Client: The target is a helicase from Parachlamydiaceae, with this sequence: MESKLPISKEKLTFREVWIGGGSKQELLQNLKDNKIEINEYGLQIINHKGFIINPTKEKLQTVEISLADLGFLNGATTQEVYQRAQQFGLNLCPSELAVHMRLQYIDFSQQIDPIVGHWQNIAMKELSDDLDFPRGFYLRRREDGFWIRGYRSSPEHLWSSSDRFVFMC

The starting minibinder is: MDRYEVYRRSEDGRTSIFVRVYREDDGLPDTVRLRAVYDLRYYDRRGRYRRELREIYPTAEVDEENATEDYAETIARYFTNR

Modelled complex:
């Protein structure tokens, strides 16, 4: 297990994200104040006791990468995606990162497609073994606004080669 | 009920899969549940015949018009091209 990413780093998007500090209630209020929408699954994740906010502010480096960029041309499970990312030196994000990134990078879609919202899955550890509980966040721009969203899946879920994940680097 | 079916065989003929994906309501305003059922048949590294019948439930957004097709083709490609 030796190789660098199969494509050049020049095609990847890197973002700095400040995390930590404050409370869950402040995060939720900040989403509201910035007119950021959140779905039911996203609220479940934030309100779960395993959703932890670091007491100390910290700046993290992230990278946005597709399954194709990781070398999965025909799809992959979450475990396969995370394991391959780890082999390239990438790490899972803390669960709080998704909310901070949404607040700090509101208009991702201006760079891609104004009609079809672009979205990024945040690579994070699941907070619950309950398969009915949402597994993680994704960020999306829709015609009706900016969203932070949760999703449900199972270990057998297959991501397509065009699906994009955010990791810590 | 929106649905999609696909059958694929691997190039070496040792793997085949039939996939059917249905679009179902999940009780939320902007998401749907996909119900994906697949019948995977293959010979493992030691030449033993294996059959796996599975059912999984990915989520899609309501405005993803091609979600059943996209997910069915993802499953089929994953198993026949790996």

Consultant: All the structures and binding changes we discuss are computed predictions, not experimental observations.

Client: Round 1 mutates the binder's Glu61 to Arg. The glutamate hydrogen-bonds to the target's Tyr138 and forms salt bridges with Arg140, Arg142 and Arg149. Is that a favourable change?

Consultant: No, the prediction is unfavourable. The binder shifts position and Arg61 finds no stable partner, probably because the three arginines repel another positive charge. We keep the starting sequence as the working design.

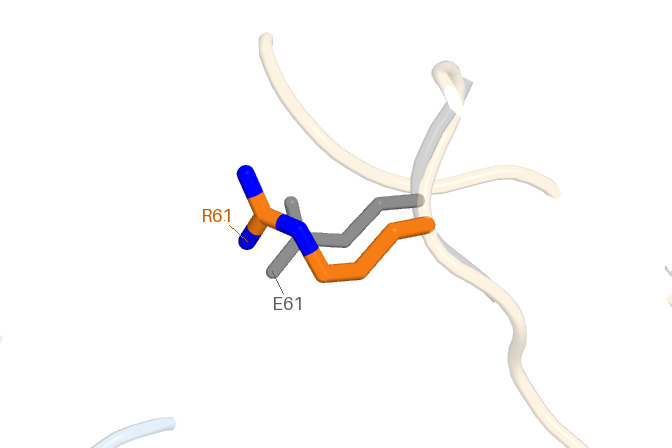
Glu61 to Arg, with the old binder overlaid on the new pose (old side chain gray, new orange) and no target residue, otherwise blue, close enough to draw. In every panel, a dashed line is a polar contact in that particular model; the description keeps to bonds found in a majority of the models.

Client: Round 2 changes Phe79 to Asn in the binder's helix. The ring only grazes the target's Leu158. Would this strengthen the grip?

Consultant: No, the predicted grip is far weaker, and the binder sits differently. Losing so faint a contact hardly explains that. Perhaps the greasy ring supports the binder's own fold, which a small polar residue cannot.

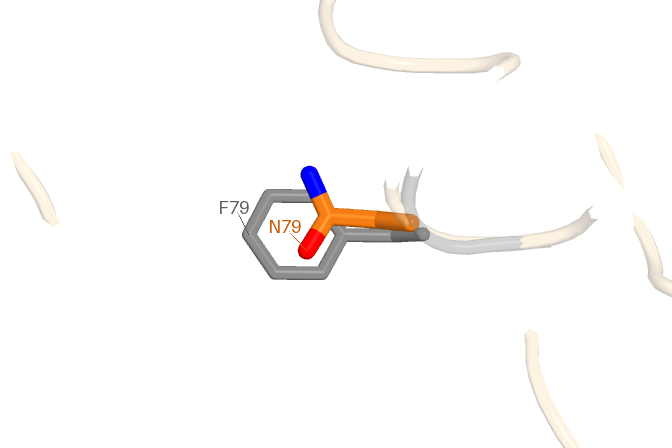
Phe79 to Asn, with the old binder overlaid on the new pose and no target residue within drawing range.

Client: Round 3 takes Asp30 to Glu, in a binder loop where it forms a salt bridge with the target's Arg149. Does that leave binding unchanged?

Consultant: No, predicted binding drops sharply, and no reliable pose emerges. The charge is the same, so the longer side chain may not fit, though there are no contacts to confirm it.

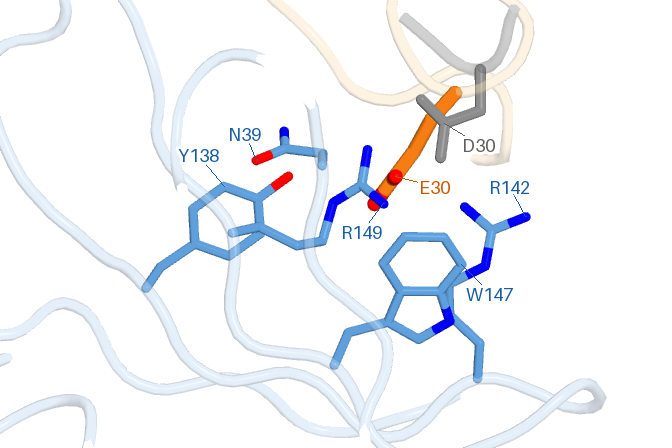
Asp30 to Glu, overlaid on the earlier pose near the target's Arg142, Trp147 and Arg149.

Client: Round 4 combines Asp26 to Ala, Tyr78 to Phe and Asn81 to Asp. On the target, Asp26 brushes Tyr41 and Asn81 rests on Asn74. Tyr78 lies against Gly75, Ala76 and Leu158 and hydrogen-bonds to Glu80. My claim is that this binds about as well as the working design. True or false?

Consultant: False; it is predicted to bind far worse. Ala26 still brushes Tyr41 and Asp81's backbone bonds to Asn74, but Phe78, lacking a hydroxyl, loses Glu80. That loss is a plausible cause, though any of the mutations could contribute.

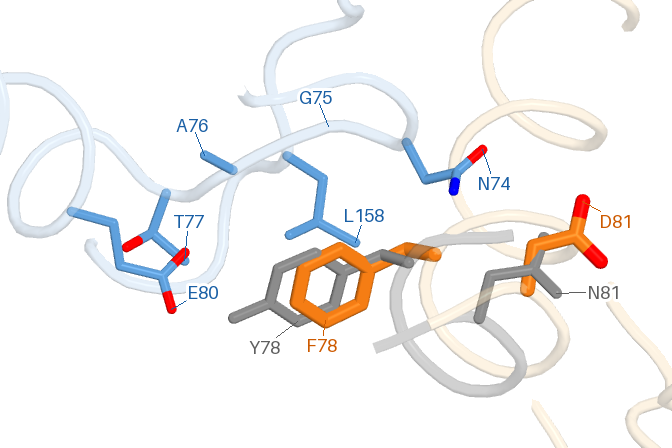
Tyr78 to Phe and Asn81 to Asp, beside the target's Asn74, Glu80 and Leu158.

Client: Round 5 changes only Asn81 to Ser, in the binder's tail against the target's Asn74. Is it favourable?

Consultant: Yes, the prediction is favourable, and Ser81 joins the working design. Serine rests on the same Asn74, so the contacts leave the gain unexplained.

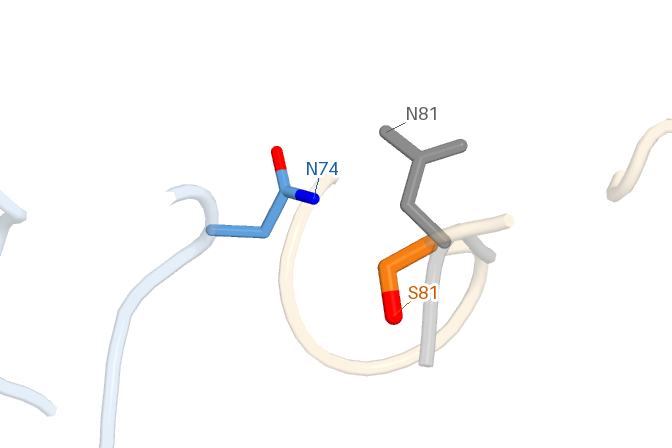
Asn81 to Ser, beside the target's Asn74.

Client: Round 6 brings Pro58 to Thr, Val62 to Pro and Asp70 to Asn. Pro58, in a binder strand, skims the target's Arg152 and His157; the others have no lasting contact. Would these strengthen the grip?

Consultant: Yes, modelled binding strengthens, and all three are carried forward. Thr58 settles against His157, while Pro62 and Asn70 stay out of contact. Along the strand, Ile56 moves from the target's Glu156 to Ser154, and Tyr57 gains Arg152 and Ser153, although Asp30 and Asp63 each lose a salt bridge. Removing proline may let the strand lie better against the target, but the credit belongs to the set.

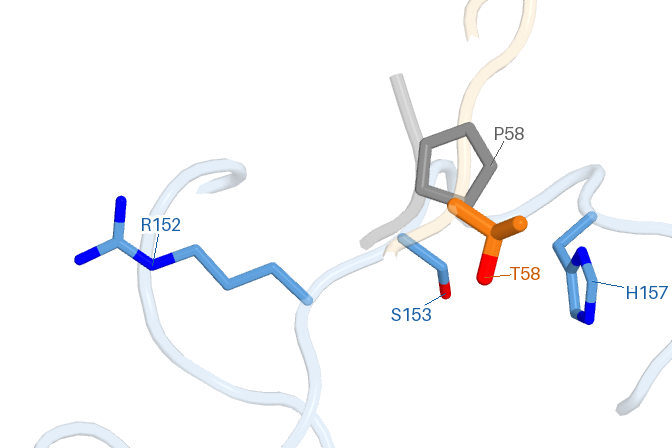
Pro58 to Thr, near the target's Arg152, Ser153 and His157.

Client: Round 7 has Arg23 to Leu, Thr59 to His and Glu61 to Asp. Arg23 has no steady partner, Thr59 hydrogen-bonds to the backbone of the target's Arg152, and Glu61 holds the three arginines. Is binding unchanged?

Consultant: Yes, essentially unchanged in the prediction, so the working design stays. Leu23 has no partner either. His59 keeps the backbone pairing and reaches the target's Tyr138 and Tyr151. Asp61 retains all three salt bridges, suggesting that charge matters more than length here.

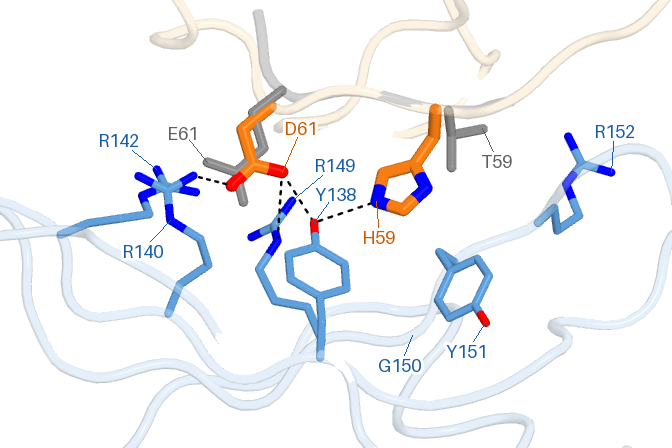
Thr59 to His and Glu61 to Asp, among the target's Tyr138, Arg140, Arg142, Arg149 and Arg152.

Client: Round 8 uses Leu28 to Tyr, Glu61 to Asp and Tyr78 to Arg. Leu28 leans on the target's Glu40 and Tyr41, Glu61 on the arginines, and Tyr78 bonds to Glu80. I claim a tie with the working design. True or false?

Consultant: True, they are predicted to bind about equally, so nothing is adopted. Tyr28 keeps leucine's partners and Asp61 keeps the salt bridges. Arg78 gives up Gly75 and Ala76 but still touches Leu158 and forms a salt bridge with Glu80, which may stand in for tyrosine's hydrogen bond.

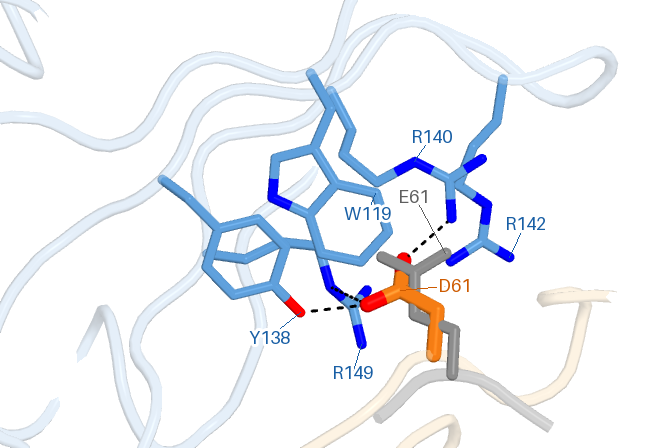
Glu61 to Asp, with the target's Trp119, Tyr138, Arg140, Arg142 and Arg149.

Client: Round 9 turns Ser81 to Thr, where serine touches the target's Asn74. Is that favourable?

Consultant: It is predicted to be neutral, so serine stays. Threonine makes the same contact, and its extra methyl group seems to fit without adding anything.

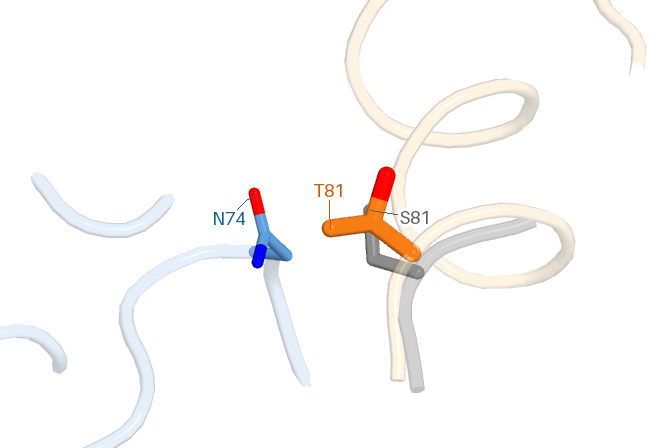
Ser81 to Thr, next to the target's Asn74.

Client: Round 10 is Asp26 to Asn. This binder loop residue now hydrogen-bonds to the target's Tyr41. Would the mutation tighten the grip?

Consultant: No, computed binding stays roughly where it was, and we keep aspartate. Asparagine makes the bond too, so the charge appears dispensable.

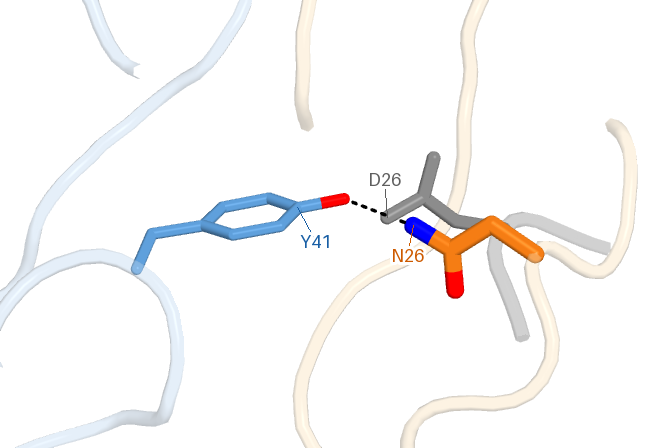
Asp26 to Asn, beside the target's Tyr41.

Client: Round 11 changes Tyr71 to Phe in the binder's helix. Tyrosine lies against the target's His157 and hydrogen-bonds to it. Does binding stay the same?

Consultant: Yes, the prediction hardly moves, and tyrosine remains. Phenylalanine loses the bond but still sits against His157, so the ring probably matters more than the hydroxyl.

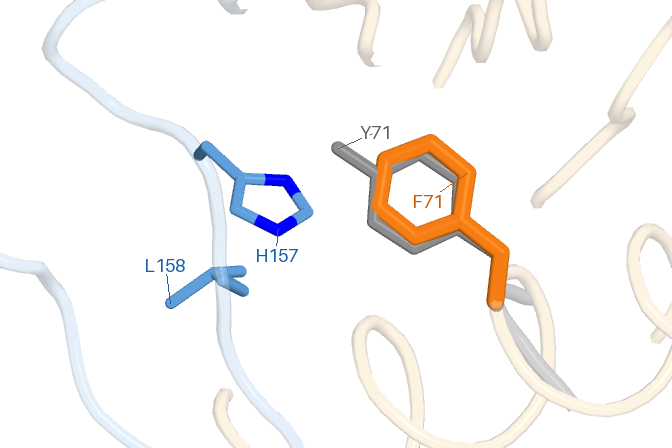
Tyr71 to Phe, by the target's His157 and Leu158.

Client: Round 12 is Arg77 to His, also in the helix, where arginine hydrogen-bonds to the target's Asn74. I say the two versions bind about equally. True or false?

Consultant: True, as modelled, and the working design stands. Histidine scarcely reaches Asn74, which suggests that bond contributes little.

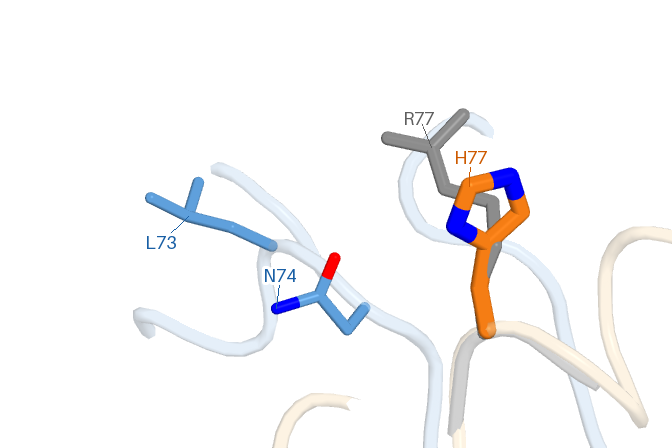
Arg77 to His, near the target's Leu73 and Asn74.

Client: Round 13 groups Arg23 to Leu, Phe79 to Tyr and Ser81 to Asn. Arg23 has no regular contact, Phe79 grazes the target's Leu158, and Ser81 touches Asn74. Is the set favourable?

Consultant: The prediction is neutral, so none is kept. Leu23 stays uninvolved, Tyr79 grazes Leu158, and Asn81 adds a hydrogen bond to Asn74. Restoring asparagine has no evident cost in this company, so serine's earlier advantage may depend on context.

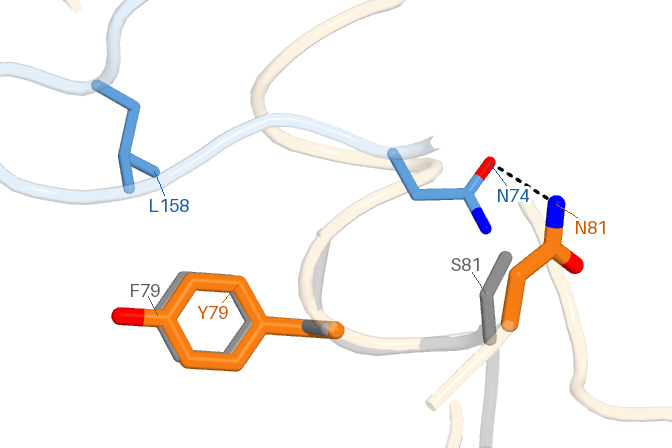
Phe79 to Tyr and Ser81 to Asn, with the target's Leu158 and Asn74.

Client: Round 14 tries Leu28 to Phe, Tyr78 to Leu and Phe79 to Tyr. On the target, Leu28 meets Glu40 and Tyr41, Tyr78 spans Gly75, Ala76, Glu80 and Leu158, and Phe79 skims Leu158. Would the grip strengthen?

Consultant: No, the predicted grip weakens, and we drop the set. Phe28 and Tyr79 keep their predecessors' contacts. Leu78 touches Asn74, Gly75 and Leu158 but loses Ala76 and Glu80, making it the likeliest cause.

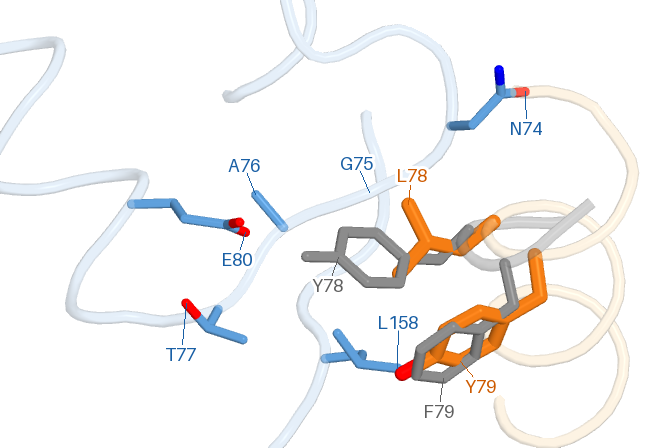
Tyr78 to Leu and Phe79 to Tyr, facing the target's Asn74, Gly75, Glu80 and Leu158.

Client: Round 15 makes Ile56 to Tyr, Glu61 to Phe and Asp63 to Asn. Ile56 rests on the target's Ser154, Glu61 pairs with the arginines, and Asp63 just reaches Arg142. Is binding left unchanged?

Consultant: No, predicted binding falls steeply, so the working design stays. Tyr56 bonds to the backbone of the target's Glu156, Asn63 has no steady partner, and neighbouring Tyr57 loses its hold on Arg152 through Ser154. Phe61 touches Trp119 and His157 instead of the arginines. Losing those salt bridges probably matters, though the mutations come together.

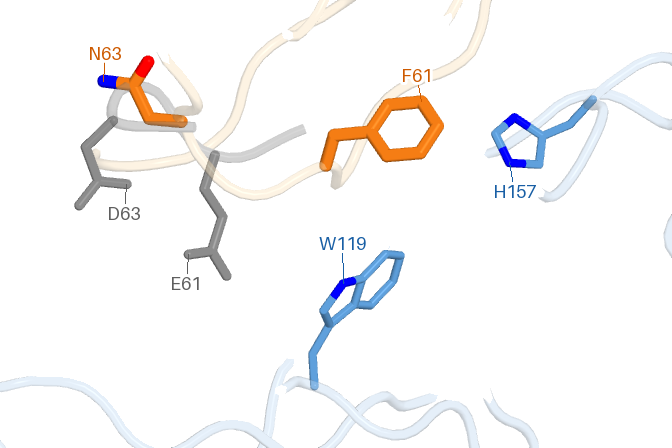
Glu61 to Phe and Asp63 to Asn, with the old binder overlaid on the new pose and the target's Trp119 and His157 drawn.

Client: Round 16 joins Thr59 to Ile, Glu64 to Asp and Tyr78 to Leu. Thr59 bonds to the target's Arg152 backbone, Glu64 lies on Trp119, and Tyr78 bonds to Glu80. I claim this matches the working design. True or false?

Consultant: False; it is expected to bind worse and is set aside. Ile59 touches Tyr41, Tyr151 and Arg152 without the hydrogen bonds, Asp64 leaves Trp119, and Leu78 again misses Glu80. Any of these losses could be responsible.

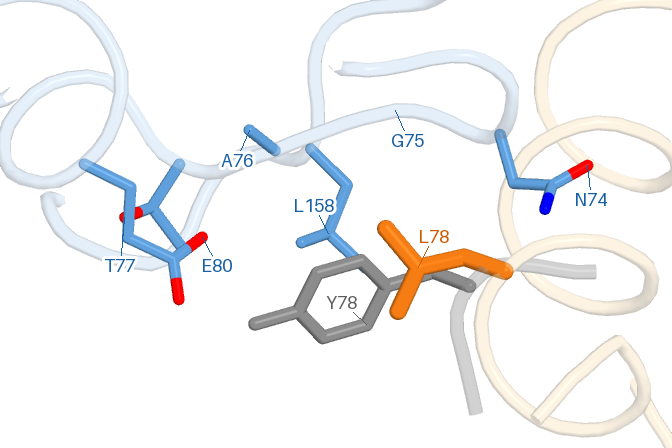
Tyr78 to Leu, near the target's Asn74, Gly75, Glu80 and Leu158.

Client: Round 17 is Phe79 to Leu, where the ring skims the target's Leu158. Is it favourable?

Consultant: It is predicted to be neutral, and phenylalanine stays. Leucine has no steady target contact, yet is tolerated where asparagine is not. That fits a need for hydrophobic bulk within the binder itself.

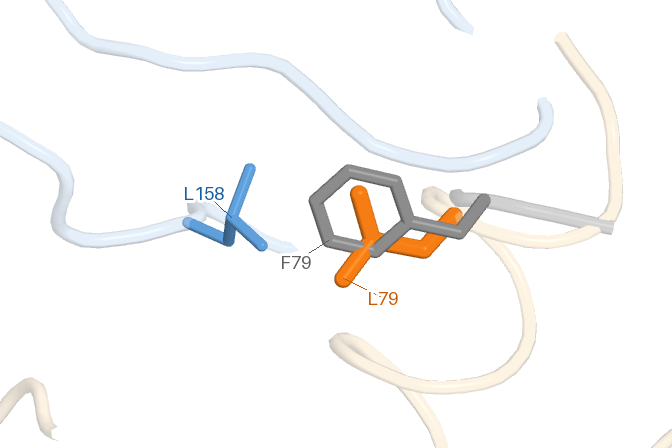
Phe79 to Leu, near the target's Leu158.

Client: Round 18 swaps acids: Asp26 to Glu, Glu61 to Asp and Asp63 to Glu. Asp26 bonds to the target's Tyr41, Glu61 holds the three arginines, and Asp63 brushes Arg142. Would this strengthen the grip?

Consultant: No, computed binding is about level, so none is adopted. Glu26 adds a salt bridge with Arg152. Glu63 adds one with Arg142 but nears the target's like-charged Asp144, while Asp61 loses Arg149 and Tyr138. Gains and losses may cancel.

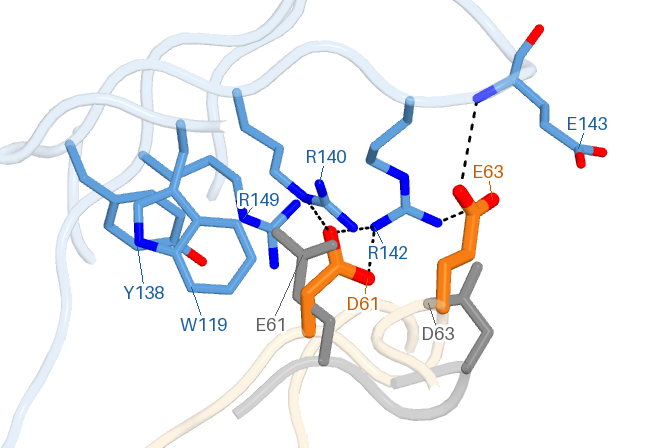
Glu61 to Asp and Asp63 to Glu, near the target's Arg140, Arg142 and Arg149.

Client: Which design is best overall?

Consultant: The working design from round 6, carrying Pro58 to Thr, Val62 to Pro, Asp70 to Asn and Asn81 to Ser. It has a confidently modelled interface and is predicted to bind far better than the start. Its sequence is: MDRYEVYRRSEDGRTSIFVRVYREDDGLPDTVRLRAVYDLRYYDRRGRYRRELREIYTTAEPDEENATENYAETIARYFTSR

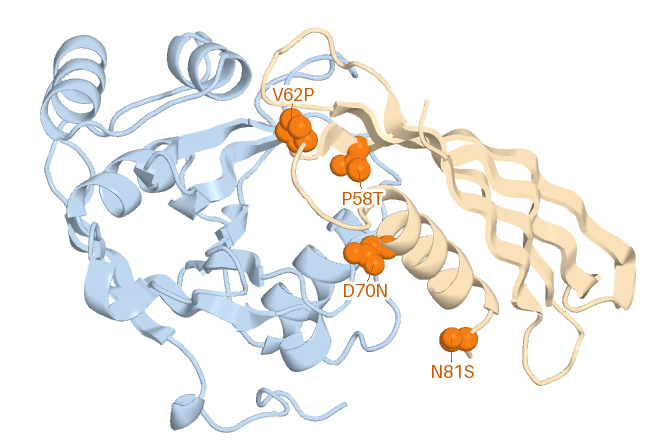
The final complex, with the target pale blue, the binder pale orange and side chains that differ from the start as orange spheres.

Client: What does this target want from a binder?

Consultant: The predictions favour an acid at binder position 61, facing the target's Arg140, Arg142 and Arg149, and the short aspartate at 30 beside Arg149. They favour a strand at 56 to 59 lying along the target's Arg152 to Ser154 and His157, with hydrogen bonding preserved at 59.

In the binder's helix, Thr74, Ile75 and Tyr78 cover the target's Leu158. Position 78 seems to need a polar tip that reaches Glu80, as tyrosine or arginine offers, although it is never mutated alone. A ring suits 71, hydrophobic bulk suits 79, and serine or threonine suits 81. By the target's Tyr41, a hydrogen-bonding residue at 26 and leucine or tyrosine at 28 are accommodated.

The predictions argue against a positive or greasy residue at 61, glutamate at 30, a purely hydrophobic side chain at 78 and asparagine at 79.